Client: A proline sits amid the charged side chains on the strands of my target, a DUF3828 domain-containing protein from Gammaproteobacteria. What suits such a site?

The target is: MAQQFYDYRIQHRNNDITALRPYLSDNLAKLLTDASRDNAHRDLFNSDPFSSRATLPDSASVASASTIPNSDARNIPLRVELKQGDQSWRDEVLMIREGQCWVVDDVRYLGGSVHAPAGTLRQSVENR

My starting antibody Fv is: VH: QITLKESGPTLVKPTQTLTLTCTVSGFSLTSSAVHWIRQPPGKALEWLGVIWSDDKKFYNAAFMSRLTITKDNSKNQVVLTMNNMDPVDTATYYCARELPEYYVFDYWGQGTLVTVSS VL: DIQMTQSPSSLSASVGDRVTITCKASQDISHYVAWYQQKPGKAPKLLIYDASNRATGVPDRFSGSGYGTDFTFTISSLQPEDIATYFCQQDLLYPLTFGQGTKLEIK

Consultant: That is target Pro77, with Arg79, Glu81, Arg90 and Glu92 on the same surface. Numbering runs sequentially along each chain, without an antibody scheme. Every structure and effect on binding here comes from computation rather than experiment.

Client: The first step is heavy-chain F58I, in CDR-H2. How does it fare?

Consultant: It is a poorer predicted binder, so the start remains our reference, the best design so far. Heavy-chain Phe58 lies against target Asn75, Pro77 and Leu94, whereas isoleucine reaches only Pro77. Heavy-chain Trp52 picks up the Leu94 contact, but that apparently cannot replace the broad ring.

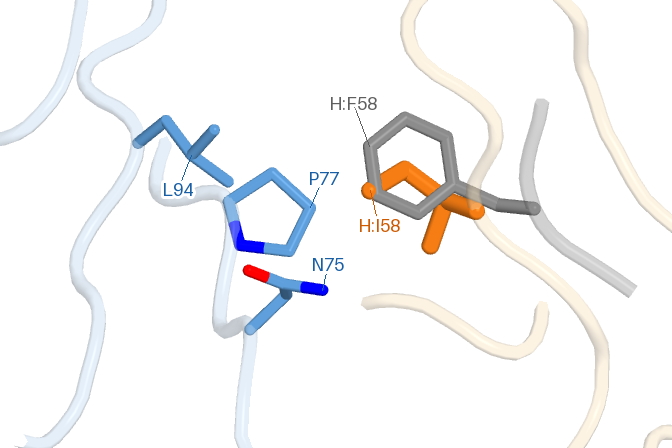
Heavy-chain F58I beside target Asn75, Pro77 and Leu94, with the old side chain gray, the new one orange and target residues blue. In every panel, a dashed line is a polar contact in that particular model; only those that persist from model to model count as bonds in the text.

Client: What about light-chain Y32D, in CDR-L1?

Consultant: Predicted binding is essentially unchanged, and the reference stays. The tyrosine touches target Ala63 and Arg79 and hydrogen-bonds to Glu81. Aspartate exchanges these for salt bridges with target Arg79 and Arg90, seemingly an even trade.

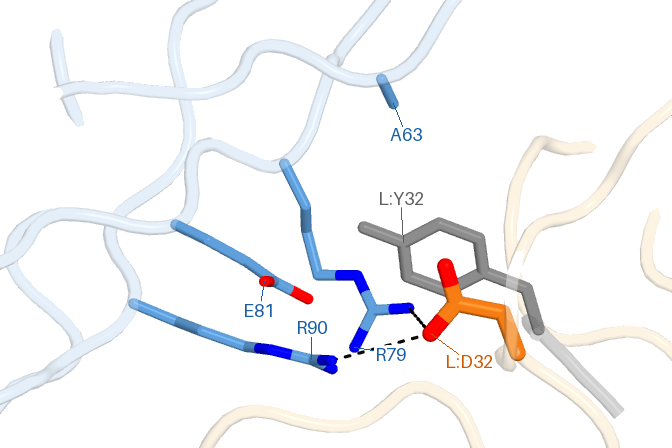
Light-chain Y32D with target Ala63, Arg79, Glu81 and Arg90.

Client: Suppose light-chain H31K and L92Y come together.

Consultant: The modelled interface improves, and both mutations enter the reference. In CDR-L1, light-chain His31 hydrogen-bonds to target Glu81 and Arg90; lysine gives those bonds up and sits near the like charge of Arg90. In CDR-L3, light-chain Leu92 only grazes the target, while tyrosine rests on target Ala63 and hydrogen-bonds to the Ser64 backbone. Light-chain Gln27 also gains hydrogen bonds to the target backbone at Ser64 and Ser66. This step alone cannot assign the credit to either mutation.

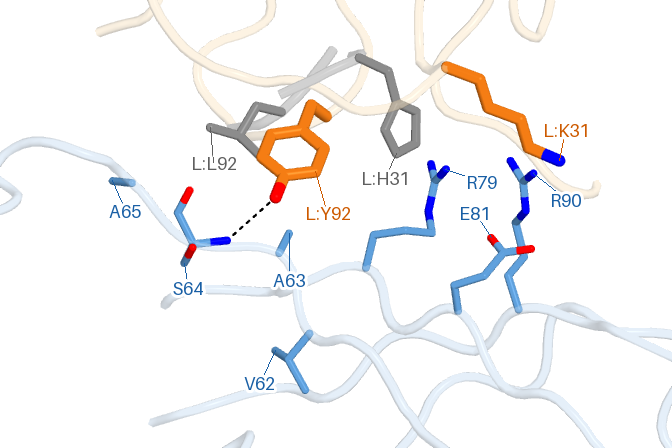
Light-chain H31K and L92Y with target Ala63, Ser64, Arg79, Glu81 and Arg90.

Client: On that background, what does light-chain Y32F do?

Consultant: Predicted affinity stays about level, so tyrosine is retained. In this reference it lies against target Arg79 and Arg90 and hydrogen-bonds to Glu81. Phenylalanine lacks the hydroxyl and keeps only the Arg90 contact, which suggests that the hydrogen bond adds little overall.

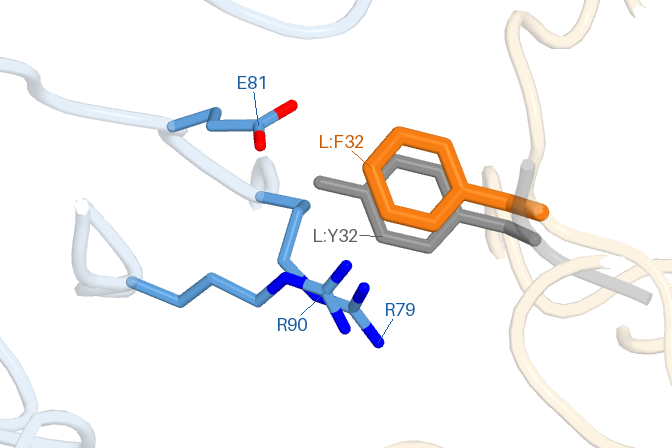
Light-chain Y32F beside target Arg79, Glu81 and Arg90.

Client: And light-chain Y32Q, which removes the ring?

Consultant: Predicted binding is again about unchanged, as is the reference. Glutamine keeps the contact with target Arg90 and loses those with Arg79 and Glu81, while heavy-chain Glu101 gains a backbone hydrogen bond to target Arg79. An aromatic ring seems dispensable here.

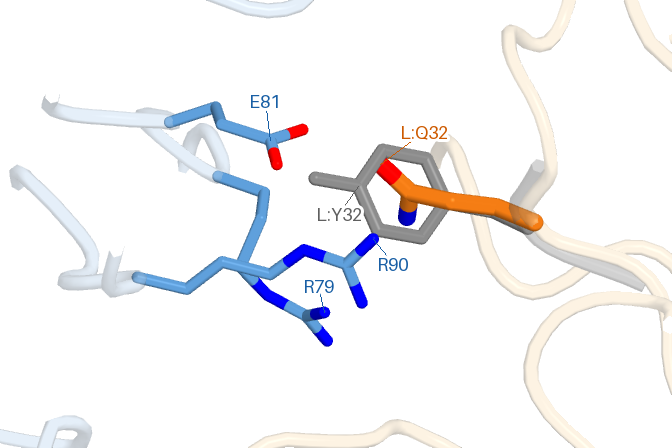
Light-chain Y32Q beside target Arg79, Glu81 and Arg90.

Client: What happens with heavy-chain Y103R, in CDR-H3?

Consultant: Predicted affinity increases, and this becomes the reference. The tyrosine contacts target Arg79 and Glu92, hydrogen-bonding to the latter. Arginine still touches both and makes a salt bridge with Glu92. That pairing probably outweighs the cost of bringing a positive charge near target Arg79.

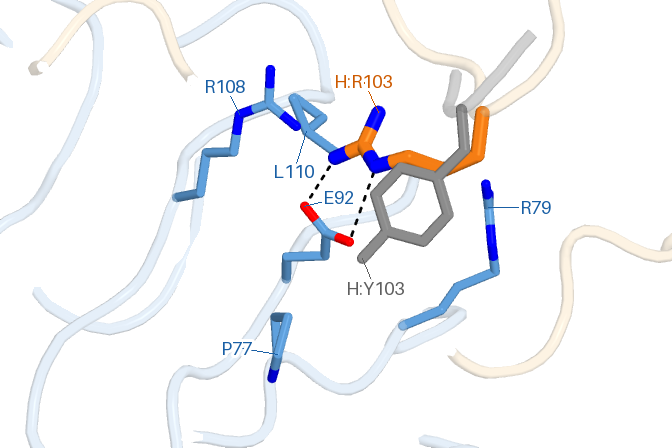
Heavy-chain Y103R among target Pro77, Arg79, Glu92, Arg108 and Leu110.

Client: How does the same exchange fare in CDR-L3, as light-chain Y94R?

Consultant: Predicted affinity is far lower, and the mutation is dropped. Light-chain Tyr94 rests on target Pro77, but the arginine variant cannot be placed reliably on the target, so its contacts are unknown. Aromatic faces generally suit proline rings, and losing that fit is a plausible cause.

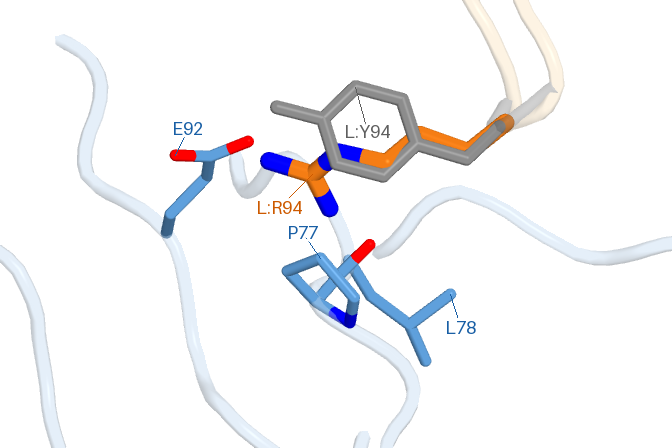
Light-chain Y94R laid onto the reference pose, with target Pro77, Leu78 and Glu92.

Client: What does light-chain Y32K give?

Consultant: A much poorer predicted binder, so the reference holds. No trustworthy pose emerges to compare with the tyrosine's contacts to target Arg79, Glu81 and Arg90. Since aspartate, phenylalanine and glutamine are tolerated, the likely trouble is added positive charge near those arginines and beside light-chain Lys31.

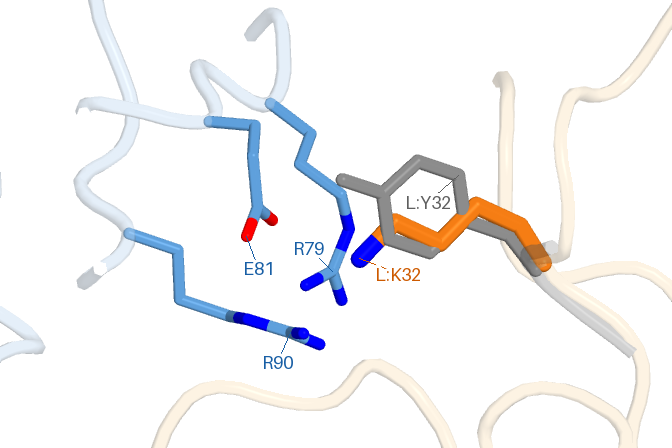
Light-chain Y32K overlaid on the reference pose, with target Arg79, Glu81 and Arg90.

Client: Back in CDR-H2, what about heavy-chain K56V?

Consultant: Predicted binding is reduced, and lysine stays. It lies along target Leu94 and Asp106, forming a salt bridge with the aspartate. Valine keeps only the Leu94 contact. Heavy-chain Thr30 and Ser53 gain hydrogen bonds to target Gln123, but these appear not to make up for the lost charge pair.

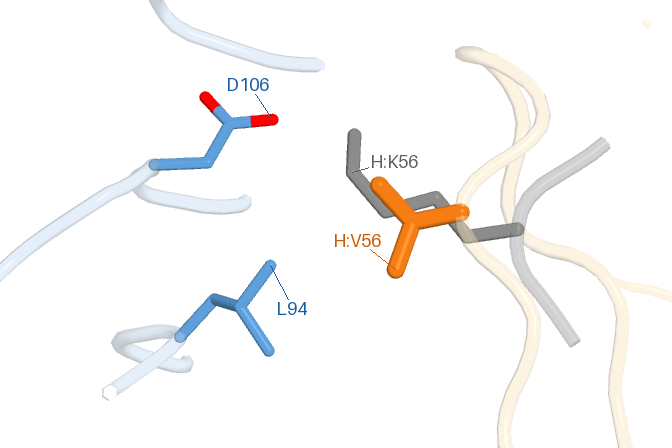
Heavy-chain K56V with target Leu94 and Asp106.

Client: How does light-chain Y94F compare with the reference?

Consultant: Predicted affinity is about the same, and the mutation is not carried forward. Phenylalanine rests on target Pro77 as tyrosine does, so the hydroxyl looks unnecessary. Among the shifts elsewhere, target Arg108 switches its salt bridge from heavy-chain Glu98 to heavy-chain Asp54.

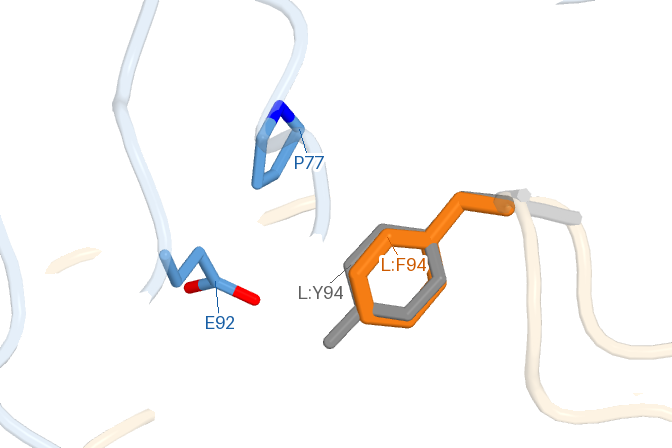
Light-chain Y94F beside target Pro77 and Glu92.

Client: Light-chain Y92L restores the starting residue. What follows?

Consultant: Predicted affinity is higher, making this the new reference. The hydrogen bonds from light-chain Tyr92 and Gln27 to the target backbone disappear, but leucine now settles against target Ala63 and Ser64. Heavy-chain Glu101 gains a backbone hydrogen bond to target Arg79 and a contact with Arg90, and light-chain Tyr32 regains target Ala63. This suggests that H31K drives the earlier paired gain, although the background now also differs by heavy-chain Y103R.

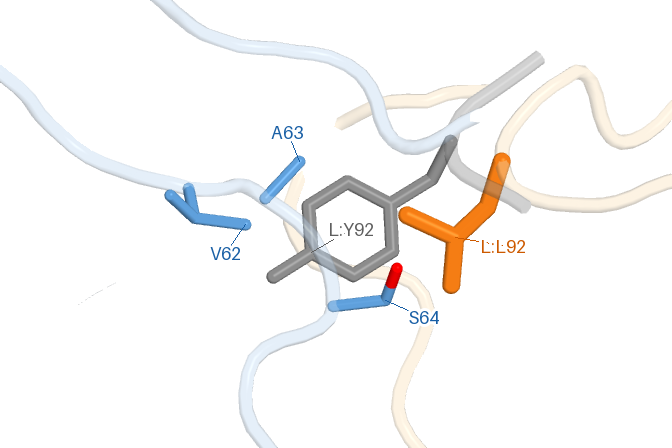
Light-chain Y92L with target Val62, Ala63 and Ser64.

Client: And light-chain V33L, in CDR-L1?

Consultant: Predicted binding is effectively unchanged, so valine remains. Neither side chain makes a lasting contact with the target, which fits the neutral result.

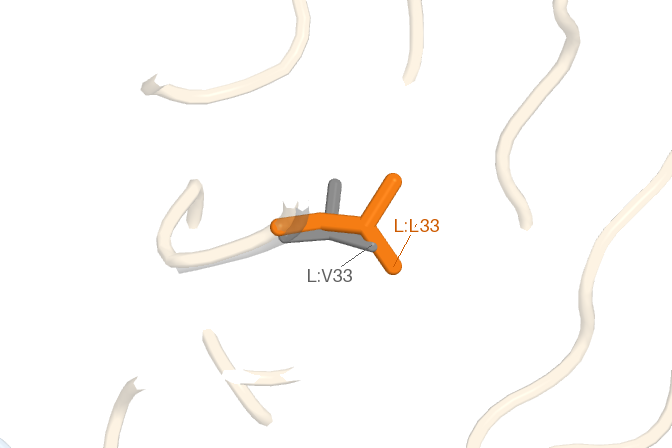
Light-chain V33L, with no target residue near enough to draw.

Client: What is the effect of light-chain Y94T?

Consultant: The modelled interface deteriorates sharply, and the reference keeps tyrosine. Threonine loses target Pro77 and finds no steady partner. Target Arg79 also loses its salt bridge with light-chain Asp91, its backbone hydrogen bond from heavy-chain Glu101 and its packing with heavy-chain Arg103. With phenylalanine tolerated and both arginine and threonine costly, I infer that this position needs an aromatic ring, which may also steady neighbouring contacts.

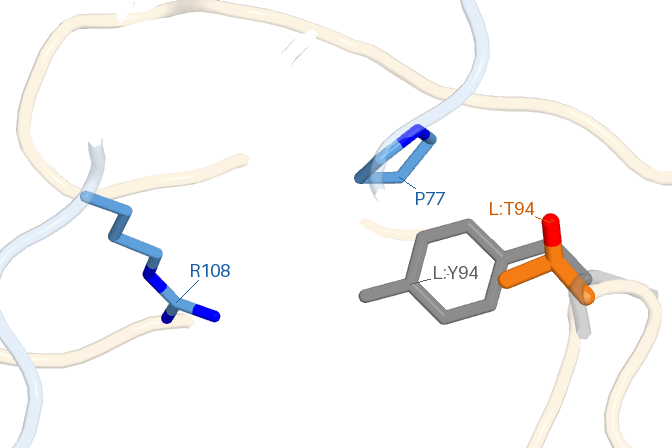
Light-chain Y94T with target Pro77 and Arg108.

Client: What if heavy-chain W52Y and Y102E are combined?

Consultant: Predicted affinity decreases greatly, and neither is kept. In CDR-H2, heavy-chain Trp52 spans target Pro77 and Arg108, whereas tyrosine touches only Arg108. In CDR-H3, heavy-chain Tyr102 lies against target Arg90, and glutamate makes a salt bridge with it instead. Target Arg108 again changes partners from heavy-chain Glu98 to Asp54, and heavy-chain Glu101 loses its backbone hydrogen bond to target Arg79. Reduced aromatic packing may be the cause, but the two mutations cannot be judged separately.

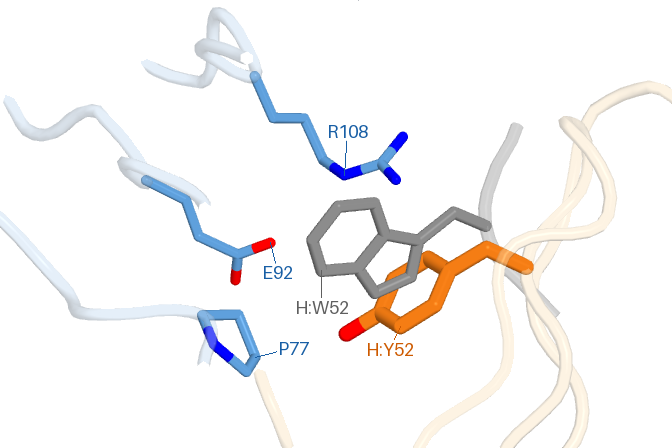
Heavy-chain W52Y with target Pro77, Glu92 and Arg108.

Client: Which design comes out best overall?

Consultant: The one carrying light-chain H31K and heavy-chain Y103R, with light-chain Leu92 restored. It is a far better predicted binder than the start, and its interface is modelled with confidence. In this complex, light-chain Lys31 forms a salt bridge with target Glu81, while heavy-chain Arg103 pairs with target Glu92 and hydrogen-bonds to the Pro77 backbone.

Its sequence is: VH: QITLKESGPTLVKPTQTLTLTCTVSGFSLTSSAVHWIRQPPGKALEWLGVIWSDDKKFYNAAFMSRLTITKDNSKNQVVLTMNNMDPVDTATYYCARELPEYRVFDYWGQGTLVTVSS VL: DIQMTQSPSSLSASVGDRVTITCKASQDISKYVAWYQQKPGKAPKLLIYDASNRATGVPDRFSGSGYGTDFTFTISSLQPEDIATYFCQQDLLYPLTFGQGTKLEIK

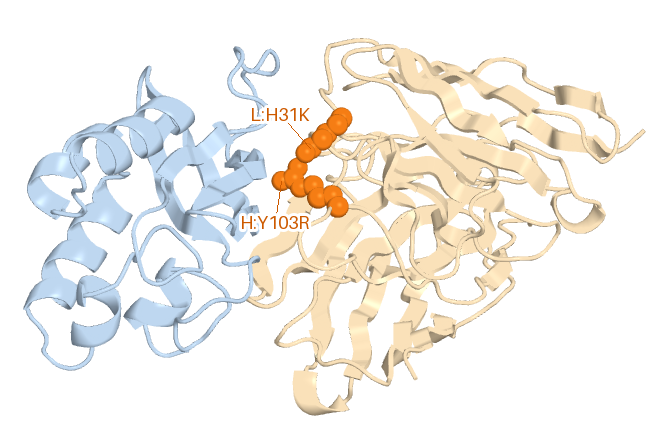
The whole final complex, with the target pale blue, the binder pale orange and side chains that differ from the start as orange spheres.

Client: So what does this target want from a binder?

Consultant: The predictions favor aromatic rings around target Pro77: tyrosine or phenylalanine at light-chain 94, phenylalanine at heavy-chain 58 and, less certainly, tryptophan at heavy-chain 52. They also favor positive side chains that reach an acid, with heavy-chain Arg103 at target Glu92, heavy-chain Lys56 at target Asp106 and probably light-chain Lys31 at target Glu81. Target Arg79, Arg90 and Arg108 pair respectively with light-chain Asp91, light-chain Asp50 and heavy-chain Glu98, though no step tests those acids.

At light-chain 92, leucine is preferred to tyrosine despite the hydrogen bond it forgoes, and light-chain 32 accepts aromatic, neutral polar or acidic residues. The predictions argue against lysine at light-chain 32, against giving up the salt bridge to target Asp106, and against removing the rings that cover target Pro77.